Mutating a minibinder against a DUF4352 domain-containing protein

The target was a DUF4352 domain-containing protein from Thermomonosporaceae, possibly a single domain of it.

Target sequence: MRRALIAGLSLLTAATAACSGGDDPPRYDTPARTARPSETPLPYRETRLGELAYTVMAVRTGIKEVIGSHGSIPAEGQYVRVRLLIDNRGRDRHQFVPSRQTLVTADGRAHRPDHDAMSVSRAVTGAQTLAREERRELDLWFEIPAAATVRALRITGDTTSSALGDQVSGAPADTARTVDIPL

Starting binder: MTEKEAVEKALKRAEEEGNKKKARGLKLALAIVEDEEEDEDVIPENFYEPATAYFSELITNVLRRYAKKHGKRLFVINGEDDEVIFFIEKL

The predicted pose of the binder on its target:
């Protein structure tokens, strides 16, 4: 413990310690706008649904295959990757469930996340807990027809465990709330 | 199994596999858990540690508790190439 603490504190404080110079990691008062290759960055625009605030950081369309460490999966049409920031502005613990979100194409059809692309890319697929004031940034992968164009990310709110108090109070469990984030 | 024991086991596996990024994140998590047992010491105000995404929920839980204890917030980024980046930020 003592050597690990000293090394960790000394390394973090002396070598990497919040110095403003050098290759410091990004600081996040707002979501980073740095695009990955071939992404289309979006203007920062929060969309709230309940206590969670959602920001689509970037979108990449026209992806022909998902490449992972254990193989690749070609698209039948195209893959779309959406990079999403989720900010819990509340005091209660919430869950974000990737499989409940849909990508809406210009023809109005909604597409669920592609499970295999999520798996191969090692995107998080299970429910993600956001405790009080926590933030998370993650990827969602969809497959849509080759000629389709994206219109919006449809967010389904935390309806199953939005708060422990809500479940105890008997809030209706079947009430689904959605909001569309224009893409 | 205790959280410390889980972190120790995961660290041993990461070291046996030669996975340096995972081992680094787990060494940090272990240091925090052990610090909690011995009373807290001064810890940097803005803390940053890249780690691999290998079962990052164990590290997340340790860092969440740490952030809460110190009046800070946790930001988790699932990066490219199987990396998970943790920020412990001022509120």

No binder here was made or assayed; all structures and outcomes were computed.

1. The first trial put R73W into the starting binder, the initial reference. Binder R73 lay against target E133, near the like-charged target R135. The model indicated greatly impaired binding. The mutant could not be placed reliably, so its contacts offered no explanation, though a bulky ring may have suited this charged patch poorly.

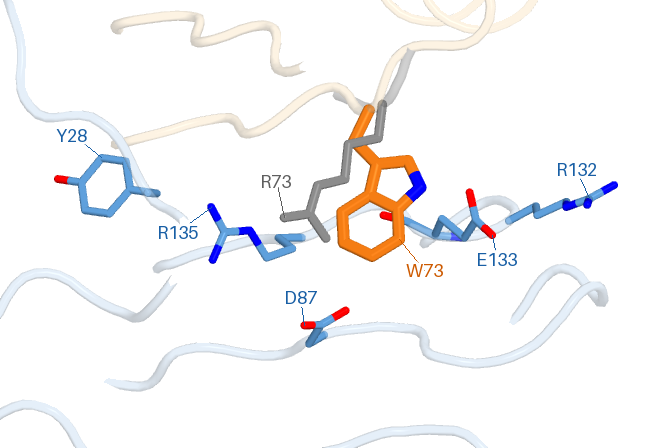
R73W overlaid on the earlier pose, with the old side chain gray, the new one orange and target residues, including E133 and R135, blue. These views use one predicted model apiece and draw its polar contacts as dashes; only those that persist from model to model count as bonds in the text.

2. P50E replaced a proline in the binder's first strand that had no consistent target contact. Predicted affinity improved, and the mutant became the reference. The glutamate found no steady partner either, but the binder shifted: its Y48 met target H70, its E49 hydrogen-bonded to target S119, and its F75 reached target T30. Proline fits strands poorly, so the benefit may have come through the backbone.

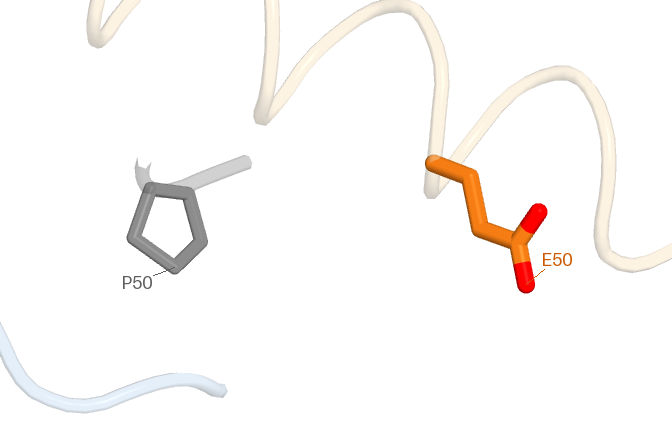
P50E, with the old binder overlaid on the new pose and no target residue close enough to draw.

3. Y66Q changed a helical residue with no lasting target contact, and K90L a loop residue that grazed target R27. The pair made the modelled binder far less sticky and was dropped. Neither new residue engaged the target, and packing against target H70 and T30 was lost, suggesting an indirect effect.

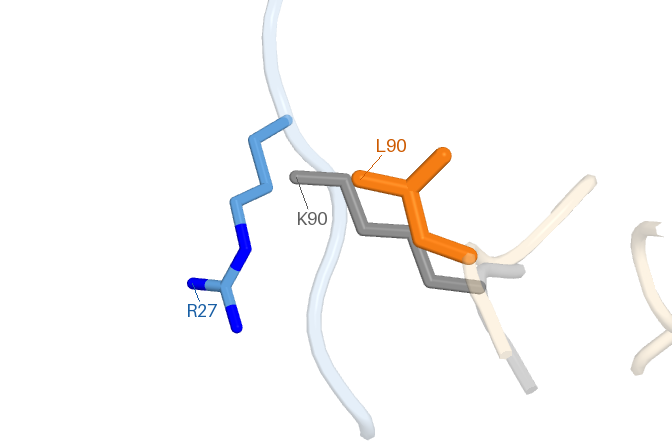
K90L beside target R27.

4. E49H was paired with R64H. Binder E49 hydrogen-bonded to target S119, while R64, in the binder's third helix, lay against target A131 and formed a salt bridge with target E134. According to the prediction, the mutant held the target far less well. Binder H49 met target R122, and binder H64 kept the packing but not the bridge, probably because histidine is shorter and mostly uncharged.

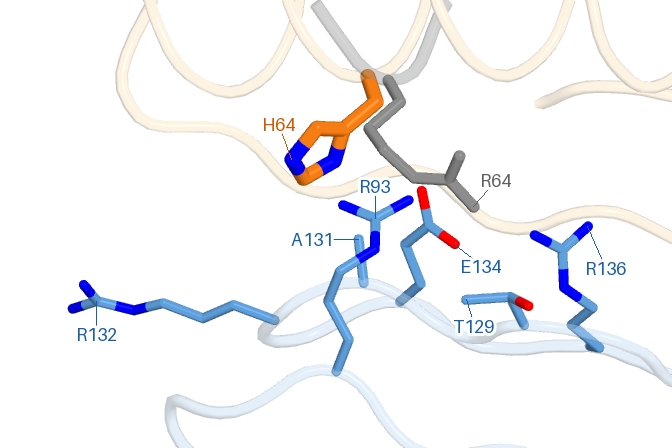
R64H among target R93, A131, E134 and R136.

5. E40R altered a loop residue with no regular partner, and R64D reversed the charge facing target E134. The model returned severely impaired binding. Binder R40 stayed unengaged, binder D64 sat near target E134, and contacts with target H70 and S119 disappeared. Repulsion in place of a salt bridge was a plausible cause.

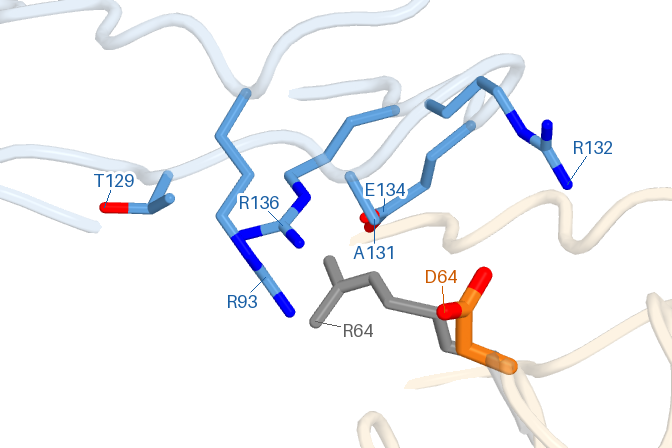
R64D among target R93, A131, E134 and R136.

6. Y48L removed a first-strand ring that rested on target H70. Predicted affinity stayed close to that of the reference, which was retained. Leucine touched target H70 and R122, perhaps offsetting the packing lost elsewhere against target T30.

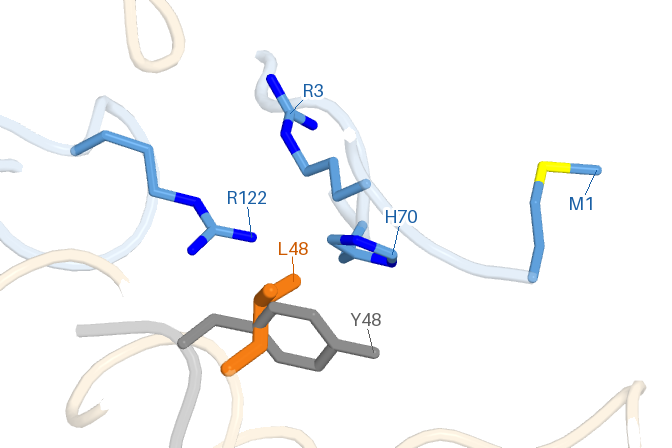
Y48L with target H70 and R122.

7. V76W came with I85D. V76, in the binder's second strand, made backbone hydrogen bonds to target R135 and E137 and leaned on target R136; binder I85 had no steady partner. The computed binder was much less sticky. Tryptophan preserved those contacts and aspartate brushed target S10, but contacts with target H70 and S119 were lost. Either the bulk or the new charge could have disturbed the binder's sheet.

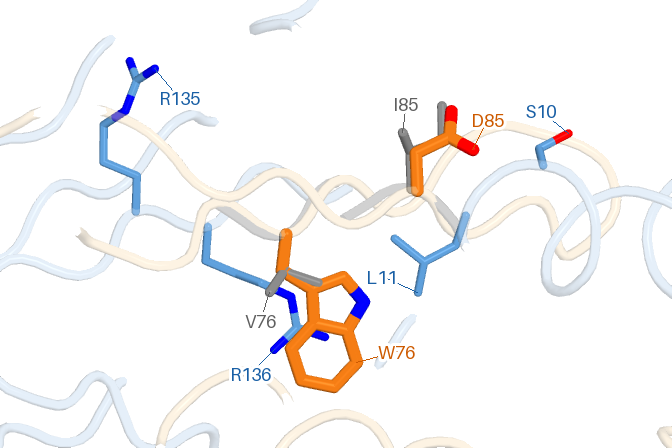
V76W and I85D with target S10, L11, R135 and R136.

8. R64Q neutralized the partner of target E134, and F86N replaced a third-strand residue with no consistent target contact. The mutant was predicted to be far worse at holding the target. No reliable complex emerged, so the loss of the salt bridge and damage to the fold remained only possibilities.

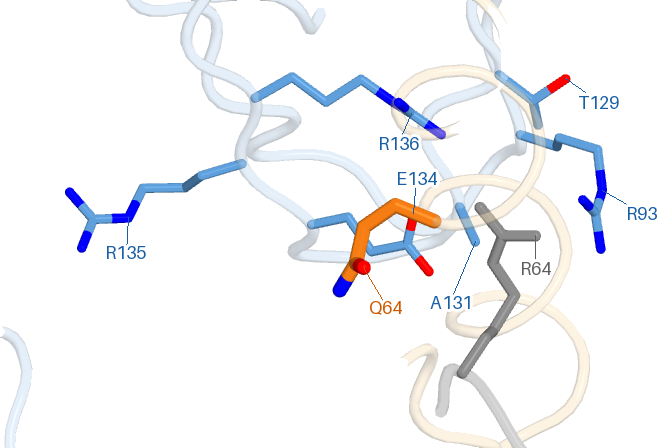
R64Q overlaid on the earlier pose, near target A131, E134 and R136.

9. V84L and I88L altered the binder's third strand, where V84 grazed target L11 and I88 had no lasting partner. The model showed essentially unaltered binding, and neither was kept. Both leucines behaved like their predecessors, as might be expected of conservative changes outside the main interface.

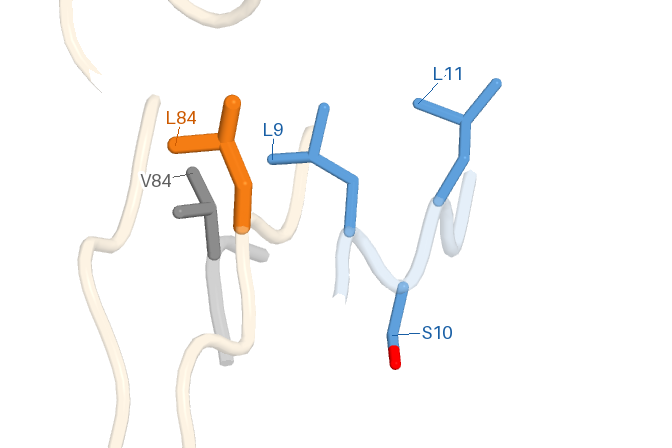
V84L near target L9, S10 and L11.

10. D82G replaced a loop residue salt-bridged to target R122, and F87Y added a hydroxyl to a third-strand ring lying on target T30 and P31. Predicted affinity rose, and both entered the reference. Binder G82 only skimmed the target and binder Y87 lost steady contact, but binder D81 now bridged to target R122 and touched target S69. Glycine's flexibility may have let the loop settle differently.

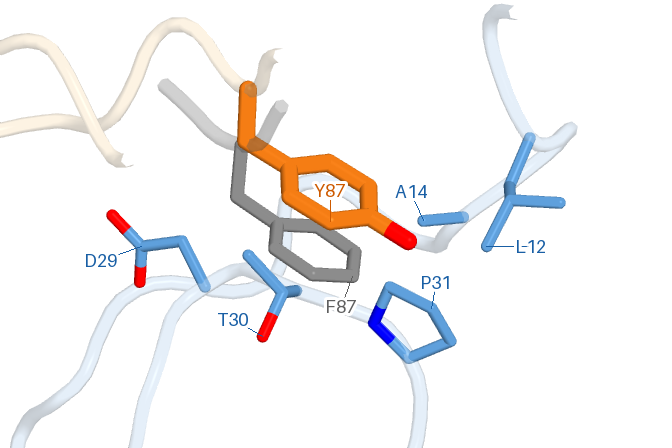
F87Y with target D29, T30 and P31.

11. A51L enlarged a first-strand residue that had no regular target contact. The modelled binder was about as sticky as before, and the reference stood. Despite a shift in pose, leucine also found no partner, which probably explained the indifference.

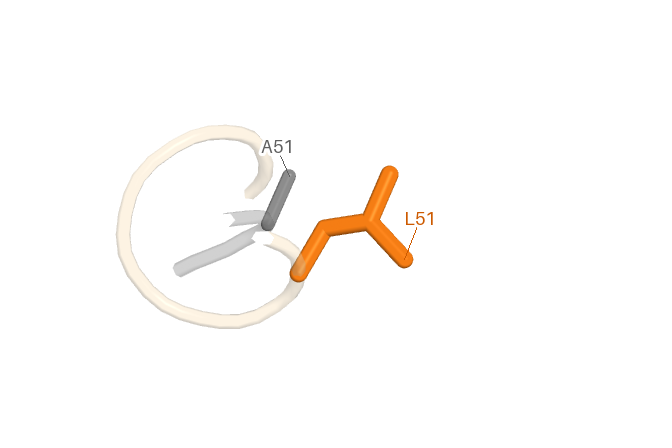
A51L, with no target residue near enough to draw.

12. E49V replaced a residue that now only brushed target S119, and K68E reversed an unengaged charge in the third helix. According to the prediction, the binder held the target better, and both mutations were carried forward. Binder V49 made no steady contact, but binder E68 formed a salt bridge with target R93. Binder Y48 moved onto target T30 and P31, while binder E89 lost its bridge to target R135. The new charge pair was a likely contributor, though it was not tested alone.

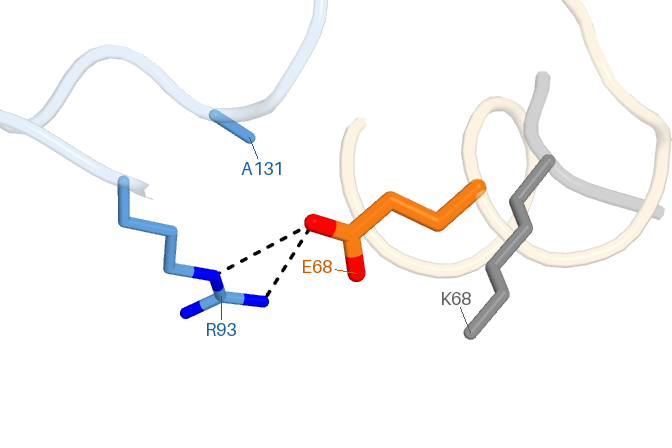
K68E with target R93 and A131.

13. D35G changed a loop residue without a steady partner, and Y87F trimmed a ring that had returned to target T30 and P31. Modelled binding was about the same, and neither was adopted. Phenylalanine rested on target Y28 and T30, suggesting that either ring could serve.

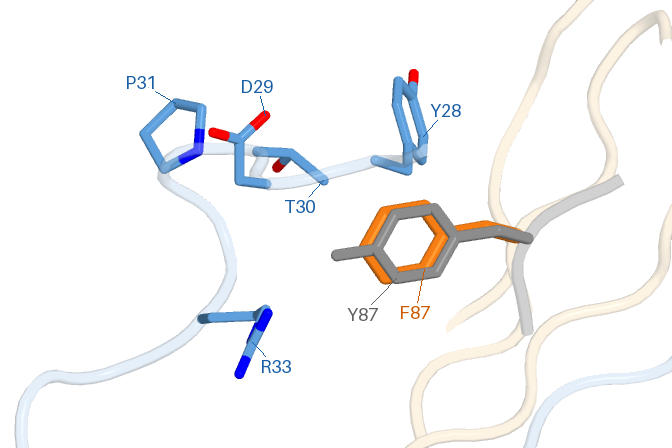
Y87F with target Y28, T30 and P31.

14. V76Q and G79D altered the binder's second strand, where V76 paired with the backbone of target R135 and E137, and G79 grazed target R36 and D139. Predicted affinity declined from the reference. Glutamine kept the pairing and aspartate brushed target R36, but packing on target T30, P31 and T129 was lost. Valine's preference for strands may have mattered, as may the added charge near target D139.

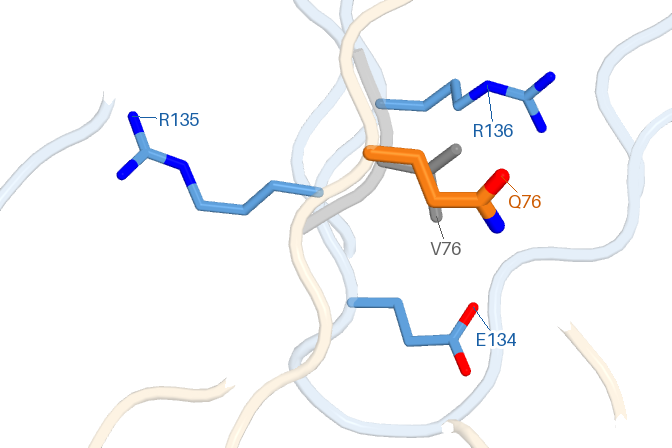
V76Q beside target E134, R135 and R136.

15. I43F and L91A changed two binder loop residues, of which only L91 had a steady partner, target E133. The computed binder was scarcely more or less sticky, so the reference remained. Phenylalanine stayed unengaged and alanine hardly reached target E133. Salt bridges from binder R73 to target D87 and binder E89 to target R135 may have compensated.

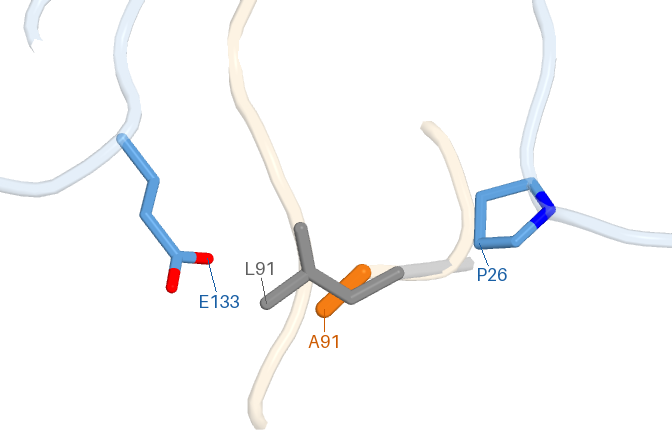
L91A near target P26 and E133, with the old binder overlaid on the new pose.

16. Y87F alone removed the hydroxyl from the ring on target T30 and P31. The binder was predicted to hold the target about equally well, and tyrosine stayed. Phenylalanine kept both contacts. The hydroxyl thus seemed dispensable, pointing tentatively to D82G as the useful change in trial 10, although the background had since changed.

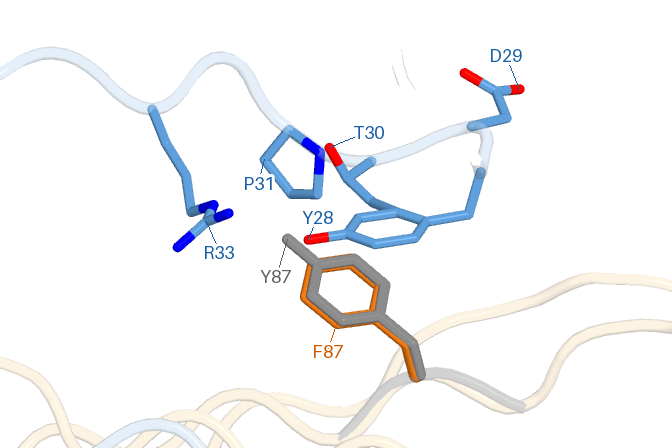
Y87F with target D29, T30 and P31.

17. E50D shortened a residue that grazed target P31, and R64N replaced the arginine that bridged to target E134 and hydrogen-bonded to the backbone of target T129. The model indicated impaired binding. Binder D50 had no steady contact, binder N64 made only a hydrogen bond to target E134, and binder E68 lost its bridge to target R93. Asparagine probably lacked the necessary reach and charge.

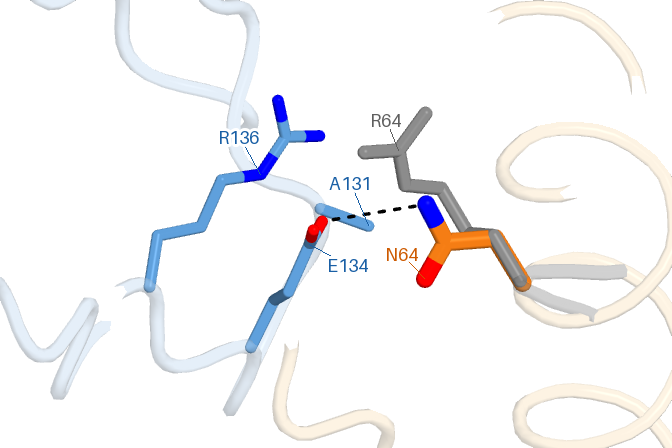
R64N near target A131, E134 and R136, with the old binder overlaid on the new pose.

The best design came from trial 12 and carried E49V, P50E, K68E, D82G and F87Y. It was predicted to bind far better than the start, with a confidently modelled interface.

Final binder: MTEKEAVEKALKRAEEEGNKKKARGLKLALAIVEDEEEDEDVIPENFYVEATAYFSELITNVLRRYAEKHGKRLFVINGEDGEVIFYIEKL

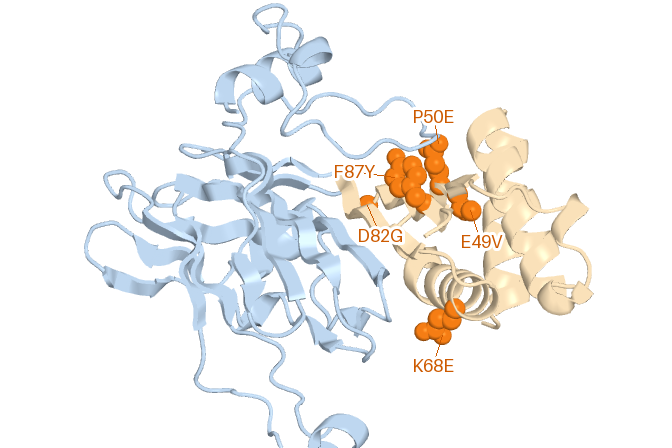
The final complex, with the target pale blue, the binder pale orange and side chains that differ from the start as orange spheres.

The predictions favored a binder whose residues 74 to 78 paired with the target strand through the backbone of target R135 and E137, with binder F75 lying across that strand and against target L85. Complementary charges surrounded this pairing: binder R64, E68, R73 and E80 met target E134, R93, E133 and R81, respectively. Binder rings at 48 and 87 covered target T30 and P31, with tyrosine or phenylalanine serving at 87. Binder D81, next to a glycine, hydrogen-bonded to target S69, S121 and R122.

On the binder, the predictions favored glutamate over proline at 50 and strongly disfavored tryptophan at 73. They also favored keeping arginine at 64 and valine at 76: every variant that replaced either fared worse, although each carried a second mutation. With the same caveat, they argued against polar replacements for the hydrophobic binder residues I85 and F86.